# Fitting an antibody to a charged and aromatic surface on Pal

A surface that mixes aromatic rings with charged side chains poses a double problem. Rings favor close nonpolar contact, while charged groups are costly to remove from water unless a polar partner takes its place. The site studied here, on the Pseudomonas peptidoglycan-associated lipoprotein Pal, combined tyrosine-rich loops with helices bearing arginines and glutamates.

Target sequence: TTIYYQYYSSYLKPEAKRALEVNSKDLKANGARVVLEGNTDERGTREYNMALGERRAKAVQRYLVLQGVSPAQLELVSYGKERPVATGHDEQSWAQNRRVELRK

Starting antibody Fv, with heavy-chain and light-chain variable domains: VH: QVQLQESGPGLVKPSETLSLTCAVSGYSISSGKYWGWIRQPPGKGLEWIGSISGSWITQYNPSLKSRVTISVDTSKNQFSLKLSSVTAADTAVYYCAGIDTRHYAIENWGQGTLVTVSS VL: QSVLTQPPSVSAAPGQKVTISCSGSSSLMIEGDISWYQQLPGTAPKLLIYDDNKRPSGIPDRFSGSKSGTSATLGITGLQTGDEADYYCGTVDENGIPVFGGGTKLEIK

Predicted structure:
């Protein structure tokens, strides 16, 4: 599952909240551990984007915990801009990179 | 030991441009903070003016946007504020600020400098 | 007015406890991290609390922060006359813009 963000932002979009509510039910039921991988688009310094990726992952963690998922099930990592899924230099590519991935 | 220090004229005439510089010491301005300007009219609360992100993109208070420019000089480790067409309403203590993007907190505040707009 | 709402003033005697509230929209309060700032008379603000409830190095533990629902609270115990100041809550909104409460004046009687 992948949660997408607007430029600059670490705030969850409404559709992201709905997706996380669904995932929280599964995580509570099965107790699975997941890694929340925070990512950004290429714009800005590596240090700035490491921090932004971390905030994005933390926002997902915070919302899942609010929904009842145990913090022990959740691990956070930020890749900043270092793990792009799209390599273009346009909004279409950047939007795909502004994301948090939930990885088992 | 990060320190921020404002400098610039304390008196500006109406219709002219208010110009301030913030010197950053103990920390590289190119690092991953937002750098911003906040003002406080005498006896009133804090008002964000604008900031510049680690990607060097500026964001400005919508009420001031047409009159504000924030810029960075990385070689001098400084950032600056220009506020054009000032009026008496722009009289305030001006603070430069370092904003931690990981914690959404203003860790570093300058000492503040009073700028009076008077003819 | 202010995006974050604080009472205009609170008062208490030395040695007592006081709380200062801060409220805002659910997006700011739930998704944002609340910070608190102390502004002593004639000085620049100073960070007291970040991440809702954490203290920077050098801030004594009689200053505390908490957040529940759409409300955040700064608690100050063992009040001293030197605590007389203006207190501001703040956060950064979804567009990366810093926002502040209107400030609360703490009077030590």
């Amino acid at each position: 599952t992948t949660i997408y963000y607007q430029y600059y932002s670490s705030y969850l979009k409404p559709e992201a909240k709905r997706a996380l509510e669904v995932n929280s039910k599964d995580l509570k039921a099965n107790g699975a551990r997941v890694v929340l991988e925070g990512n950004t688009d290429e714009r800005g310094t590596r240090e700035y984007n490491m921090a932004l990726g971390e905030r994005r992952a933390k926002a997902v963690q915070r919302y899942l915990v609010l929904q009842g998922v145990s913090p022990a099930q959740l691990e956070l990592v930020s890749y900043g801009k270092e793990r792009p899924v799209a390599t273009g230099h346009d909004e279409q590519s950047w939007a795909q990179n502004r994301r948090v991935e939930l990885r088992k | 030991q990060v320190q921020l220090q404002e400098s610039g004229p304390g008196l500006v005439k109406p219709s002219e441009t208010l110009s301030l510089t913030c010197a950053v010491s103990g920390y590289s301005i190119s690092s991953g903070k937002y750098w911003g300007w906040i003002r406080q009219p005498p006896g009133k609360g804090l008002e964000w003016i604008g900031s510049i992100s680690g990607s060097w993109i500026t964001q400005y208070n919508p009420s001031l946007k047409s009159r504000v420019t924030i810029s960075v000089d990385t070689s001098k480790n400084q950032f600056s504020l220009k506020l054009s067409s000032v009026t008496a309403a722009d009289t305030a203590v001006y603070y430069c600020a370092g904003i931690d993007t990981r914690h959404y907190a203003i860790e570093n505040w300058g000492q503040g400098t009073l700028v009076t707009v008077s003819s | 007015q202010s995006v974050l709402t604080q009472p205009p003033s609170v008062s208490a005697a030395p040695g007592q406890k006081v709380t200062i509230s801060c409220s805002g929209s659910s997006s700011l309060m739930i998704e944002g991290d609340i910070s608190w700032y102390q502004q002593l008379p004639g000085t620049a603000p100073k960070l007291l609390i970040y991440d809702d409830n954490k203290r920077p190095s050098g801030i004594p533990d009689r200053f505390s922060g908490s957040k529940s629902g759409t409300s955040a609270t700064l608690g100050i115990t063992g009040l001293q006359t030197g605590d007389e100041a203006d207190y501001y809550c703040g956060t950064v909104d979804e567009n990366g813009i810093p926002v502040f409460g209107g400030g609360t004046k703490l009077e030590i009687k």

Residues were numbered sequentially along each chain, not by an antibody convention. All structures and outcomes here were model predictions, not experimental results. At each step, a script made replacements in the parent, the best design up to that point.

## 1. Heavy-chain S53A and light-chain E31Q

The binder carrying heavy-chain S53A and light-chain E31Q was predicted to outperform the starting design. That design could not be placed reliably on Pal, so there were no old contacts to compare.

Heavy-chain A53 now lay against target Y48. Light-chain Q31 rested on target Y11 and L12, hydrogen-bonded to the backbone of L12, and made a backbone hydrogen bond with target R62. A neutral amide can both donate and accept hydrogen bonds, which may have suited this loop edge, although either replacement could have supplied the gain. Both were carried forward.

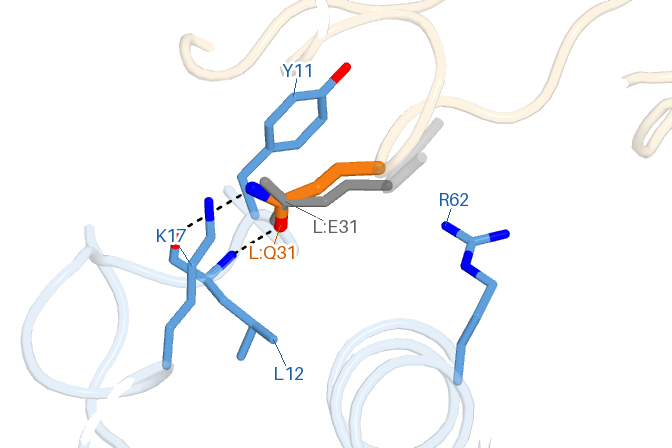
Light-chain E31Q is shown with the old side chain in gray, the new one in orange, and target Y11, L12, K17 and R62 in blue. Only one of the repeated predictions is pictured each time, with dashes for its possible hydrogen bonds; the discussion ignores those that don't recur across predictions.

## 2. Heavy-chain G32I and light-chain S27A

I would call heavy-chain G32I with light-chain S27A a loss for predicted binding. Heavy-chain G32 had made a backbone hydrogen bond with target E47, whereas isoleucine simply pressed against that residue. Light-chain A27 made fuller contact with target Y11 than serine had.

Elsewhere, light-chain I30 gained a backbone hydrogen bond with target R62, but heavy-chain I57 left target R43. A large, branched hydrocarbon may have fitted poorly beside the glutamate. The parent stood.

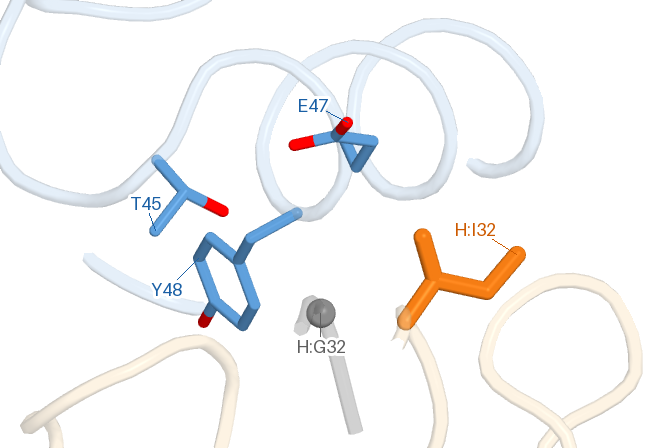
Heavy-chain G32I is shown with target T45, E47 and Y48.

## 3. Heavy-chain Y34R and S55R

In the variant with heavy-chain Y34R and S55R, modelled recognition of the target was about the same. Heavy-chain R34 lay against target Y48 as the tyrosine had, plausibly because arginine also offers a flat group to a ring. At heavy-chain position 55, serine had grazed target T45, and arginine found no lasting partner. Neither replacement was kept.

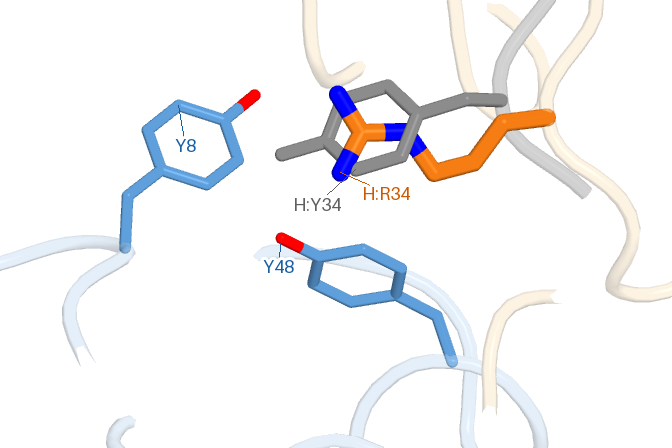
Heavy-chain Y34R is shown with target Y8 and Y48.

## 4. Heavy-chain Y104R and light-chain S27R

With heavy-chain Y104R and light-chain S27R, the design was predicted to bind much like the parent. Heavy-chain R104 kept the tyrosine's contact with target R55 but brought two positive charges together. Light-chain R27 leaned more fully on target Y11, while approaching the similarly charged target K17.

Heavy-chain T101 gained a backbone hydrogen bond with target R55, but light-chain D33 lost its salt bridge there. Heavy-chain A53 and I57 also left target Y48 and R43, respectively. These contacts did not readily explain the even result. The parent was retained.

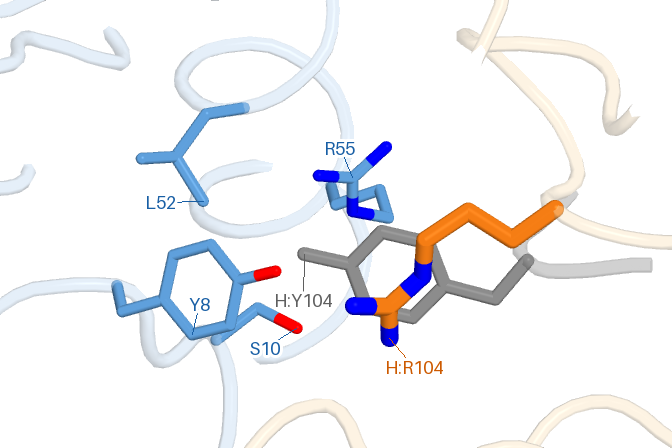
Heavy-chain Y104R is shown with target Y8, S10, L52 and R55.

## 5. Heavy-chain S31G, G32A and T101V

Within the heavy chain, S31G, G32A and T101V together increased predicted affinity. Heavy-chain T101 had only skimmed target Y48, A51 and R55, whereas valine settled against Y48, A51 and L52. Valine has nearly the shape of threonine, with a methyl in place of the hydroxyl, so it probably suited this nonpolar helical patch better.

Heavy-chain A32 traded glycine's backbone hydrogen bond for a small contact with target E47, and heavy-chain position 31 remained peripheral. Light-chain I30 gained a backbone hydrogen bond with target R62. The credit belonged to the group, and all three replacements entered the parent.

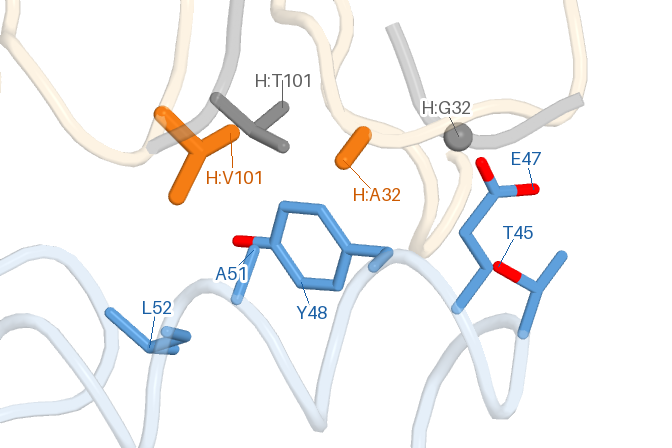
Heavy-chain T101V and G32A are shown with target T45, E47, Y48, A51 and L52.

## 6. Heavy-chain V101I and R102K, light-chain N95Y

Heavy-chain V101I and R102K with light-chain N95Y probably impaired binding, according to the prediction. Although larger than valine, heavy-chain I101 touched only target Y48, giving up A51 and L52. Heavy-chain K102 preserved arginine's salt bridge with target E54 and backbone hydrogen bond with R55, but packed against E54 instead of A51.

Light-chain position 95 still only brushed target Y8, and heavy-chain Y104 lost a hydrogen bond to that residue's backbone. Even conservative replacements seemed able to spoil the fit along the helix. All three were dropped.

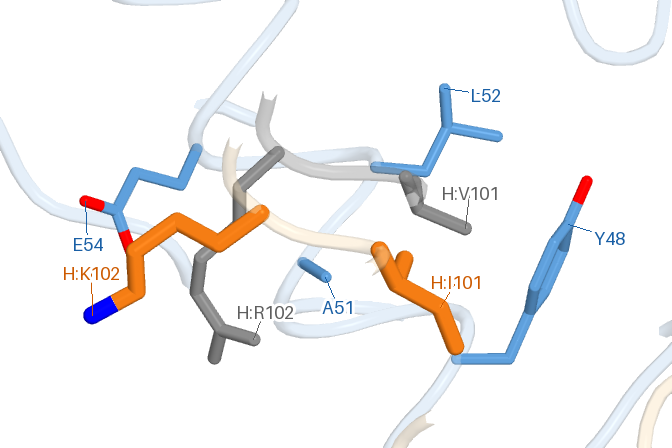
Heavy-chain V101I and R102K are shown with target Y48, A51, L52 and E54.

## 7. Heavy-chain S55K and light-chain V92E

The binder carrying heavy-chain S55K and light-chain V92E outperformed the parent in predicted binding by a wide margin. Light-chain E92 kept valine's backbone hydrogen bond with target Y11 and added a salt bridge with target R55. That arginine now had two acidic partners, light-chain D33 and E92.

Heavy-chain position 55 had no persistent contact before or after, making the salt bridge the likelier explanation, though it was not tested alone. Heavy-chain W56 also reached target R43. The gain came despite lost hydrogen bonds from heavy-chain Y104 to target Y8 and from light-chain I30 to target R62. Both replacements were kept.

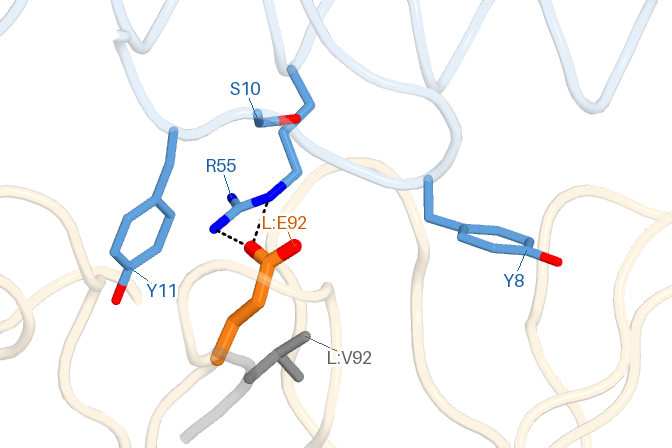
Light-chain V92E is shown with target Y8, S10, Y11 and R55.

## 8. Heavy-chain Y34D, K55S and Q59N

I would count heavy-chain Y34D, K55S and Q59N as a setback for predicted binding. Heavy-chain D34 retained the tyrosine's hydrogen bond and contact with target Y48, and heavy-chain N59 still met target Y8. Unlike lysine, heavy-chain S55 engaged the target, hydrogen-bonding to Y7 and touching R43. Heavy-chain S30 added a backbone hydrogen bond with target T45.

However, heavy-chain W56 lost its backbone hydrogen bond with target Y7 and its contacts with R43 and G44. The new contacts apparently could not make up for loosening that large ring. The parent stayed.

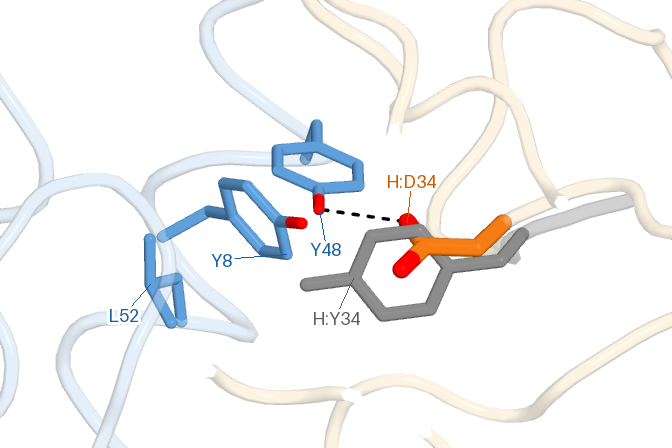
Heavy-chain Y34D is shown with target Y8, Y48 and L52.

## 9. Heavy-chain S30L, Y34D and A105S

In the variant with heavy-chain S30L, Y34D and A105S, modelled recognition was poorer. Heavy-chain L30 made a backbone hydrogen bond with target T45, which serine had merely grazed. Heavy-chain D34 kept its interactions with target Y48 and added a hydrogen bond to target Y8. Heavy-chain position 105 remained uninvolved.

The added bonds did not explain the decline. One possibility was that placing a carboxylate among aromatic rings cost more in lost hydration than those bonds repaid. Nothing was carried forward.

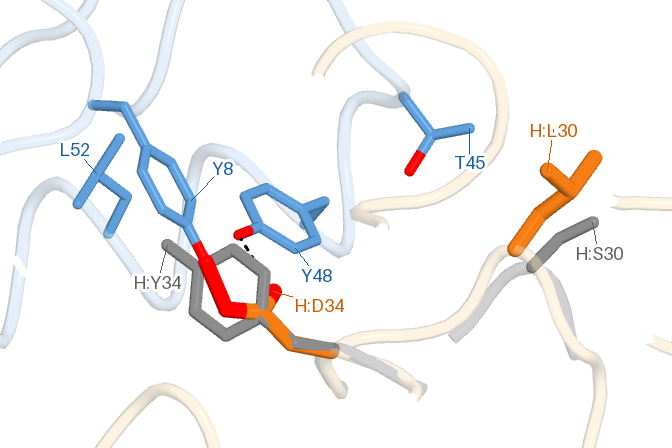
Heavy-chain Y34D and S30L are shown with target Y8, T45, Y48 and L52.

## 10. Heavy-chain A32S and W56R, light-chain D33Y

With heavy-chain A32S and W56R and light-chain D33Y, the design was expected to bind far more loosely. Heavy-chain S32 still touched target E47. Heavy-chain W56, however, had covered target R43, G44, T45 and Y48 and made a backbone hydrogen bond with Y7, and arginine maintained none of this.

Light-chain Y33 lay against target R55 and R62 but could not reproduce aspartate's salt bridges to both. New contacts, including a salt bridge from light-chain D52 to target R62, evidently fell short. Losing either the ring or the acid could have driven the decline, and the parent was kept.

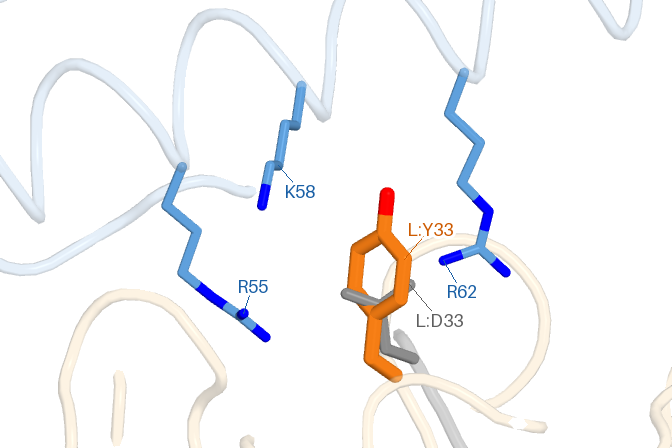
Light-chain D33Y is shown with target R55, K58 and R62.

## 11. Heavy-chain G31F and light-chain E94M

Together, heavy-chain G31F and light-chain E94M sharply decreased predicted affinity. Heavy-chain F31 added bulk yet only skimmed target T45 and Y48. Light-chain M94 preserved glutamate's contact with target Y11 but lost the backbone hydrogen bond with target S9.

Heavy-chain W56 also lost its hold on target Y7 and Y48, suggesting that the disturbance spread beyond the replaced residues. Both replacements were discarded.

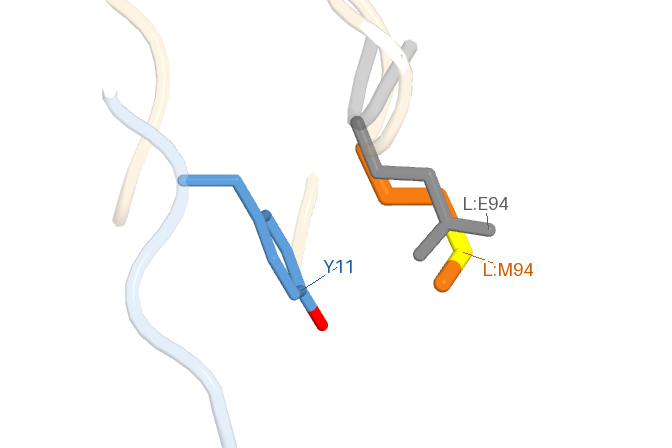
Light-chain E94M is shown with target Y11.

## 12. Heavy-chain Y34D and Q59N

Heavy-chain Y34D with Q59N probably impaired binding severely, as judged by the prediction. Heavy-chain D34 again kept its interactions with target Y48, but the shorter N59 no longer held target Y8. Heavy-chain A53 gained contact with both tyrosines, while heavy-chain W56 parted from target Y7, T45 and Y48.

This variant differed from that of step 8 only in retaining heavy-chain K55, and it fell further. Lysine was therefore no advantage in this background, which indirectly supported light-chain E92 as the source of the gain in step 7. The parent was unchanged.

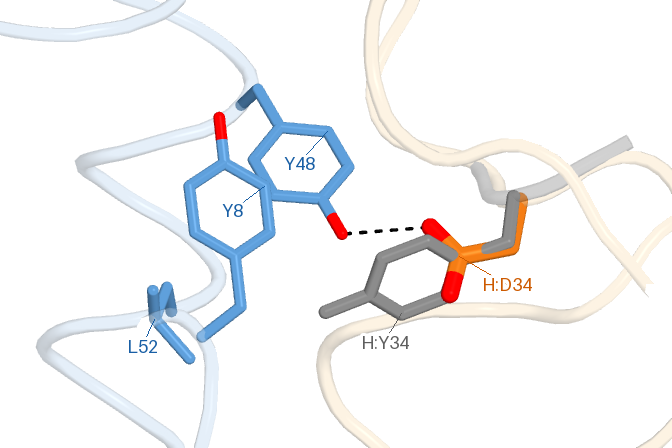
Heavy-chain Y34D is shown with target Y8, Y48 and L52.

## 13. Heavy-chain K33Y and Y34D

The binder carrying heavy-chain K33Y and Y34D fell far below the parent in predicted binding. Heavy-chain Y33 just reached target Y48, where lysine had made no lasting contact, and D34 retained its interactions there. Heavy-chain Y27 and S30 gained hydrogen bonds with target E47 and T45, respectively, but heavy-chain W56 lost target Y7, R43 and Y48.

Every variant containing Y34D had fared worse, although it never appeared alone. Since arginine had been tolerated in an earlier parent, aspartate's short reach or negative charge seemed the likely difficulty. Neither replacement was kept.

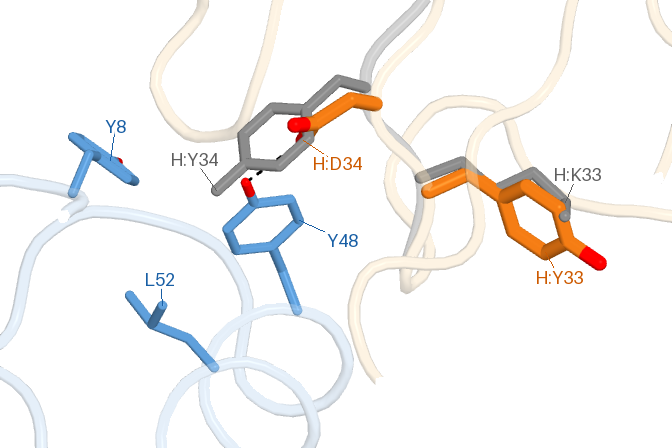
Heavy-chain Y34D and K33Y are shown with target Y8, Y48 and L52.

## 14. Heavy-chain Y104D, light-chain L28S and D33S

I would call heavy-chain Y104D with light-chain L28S and D33S a large loss for predicted binding. Heavy-chain D104 stayed against target R55 and added a salt bridge. Light-chain S33, however, exchanged aspartate's two salt bridges for a hydrogen bond with target R62, and light-chain S28 lost leucine's faint contact with target Y11.

Among other shifts, hydrogen bonds disappeared between heavy-chain Y34 and target Y48, and between heavy-chain R102 and target R55. An acid placed elsewhere apparently could not substitute for one spanning both arginines. The parent stood.

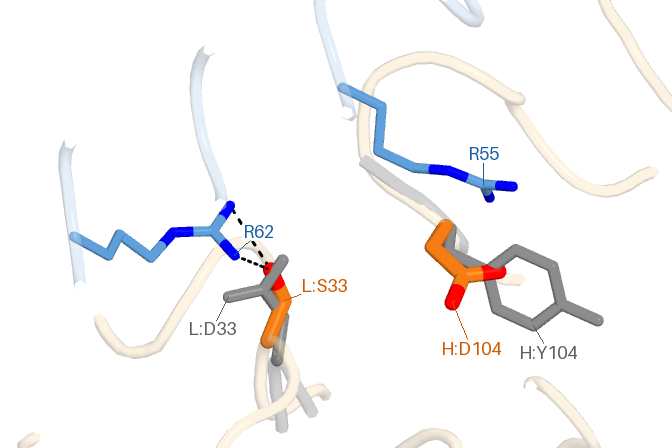
Light-chain D33S and heavy-chain Y104D are shown with target R55 and R62.

## 15. Heavy-chain A32V, light-chain S27L and D33M

In the variant with heavy-chain A32V and light-chain S27L and D33M, modelled recognition was far poorer. Heavy-chain V32 extended its contact from target E47 to Y48, and light-chain L27 sat more fully on target Y11. Light-chain M33 touched target R62 but formed neither of aspartate's salt bridges.

Heavy-chain V101 and light-chain E92 gained contacts, while heavy-chain W56 lost its bond with target Y7 and heavy-chain R102 loosened against target E54 and R55. As in steps 10 and 14, removal of the light-chain D33 charge accompanied a large decline, though never in isolation. These replacements were dropped.

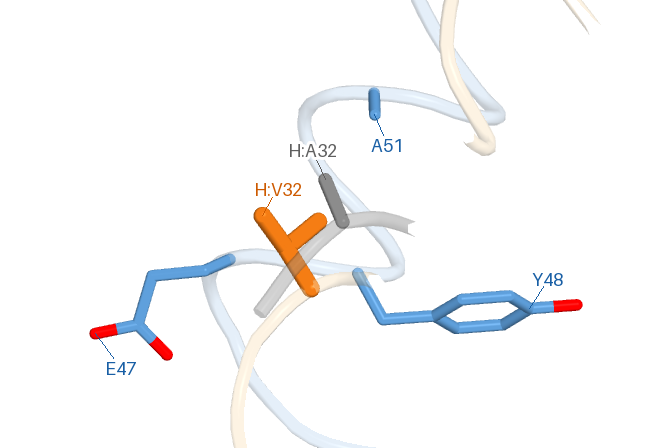
Heavy-chain A32V is shown with target E47, Y48 and A51.

## The best design and what Pal asked of it

The best design came from step 7. It carried heavy-chain S31G, G32A, S53A, S55K and T101V with light-chain E31Q and V92E. Its interface was confidently modelled, and its predicted binding far exceeded that of the start.

Final sequence: VH: QVQLQESGPGLVKPSETLSLTCAVSGYSISGAKYWGWIRQPPGKGLEWIGSIAGKWITQYNPSLKSRVTISVDTSKNQFSLKLSSVTAADTAVYYCAGIDVRHYAIENWGQGTLVTVSS VL: QSVLTQPPSVSAAPGQKVTISCSGSSSLMIQGDISWYQQLPGTAPKLLIYDDNKRPSGIPDRFSGSKSGTSATLGITGLQTGDEADYYCGTEDENGIPVFGGGTKLEIK

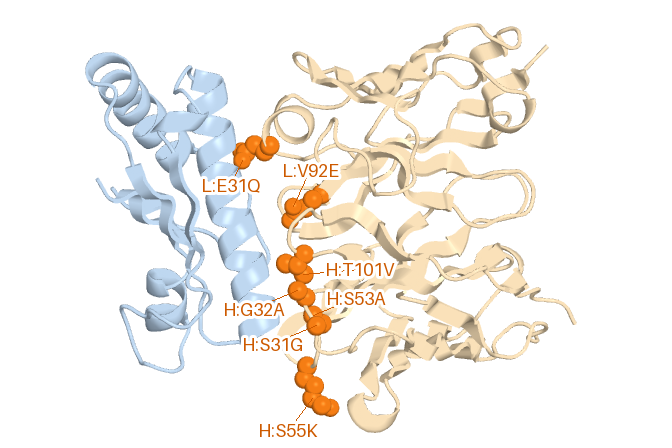
The whole final complex is shown with the target in pale blue, the binder in pale orange, and side chains that differ from the start as orange spheres.

The predictions favored complementary charges along the target's helix: acids at light-chain positions 33 and 92 for target R55, with D33 also reaching R62, and heavy-chain R102 for target E54. Heavy-chain H103 and Y104 added contacts with target R55.

Around target Y48, they favored well-fitted rings and nonpolar groups. Heavy-chain Y34 met that tyrosine, W56 spanned it and the adjacent loop, and V101 fitted against it and target A51 and L52. A small heavy-chain A32 sufficed beside target E47. The target's Y7 to L12 loop was held by heavy-chain I57 and Q59 and by light-chain Q31, E92 and E94, through packing and backbone hydrogen bonds.

With the caution that replacements always came in groups, the predictions argued against neutralizing light-chain D33, dislodging heavy-chain W56, placing aspartate at heavy-chain position 34, or adding bulk at heavy-chain positions 31, 32 and 101.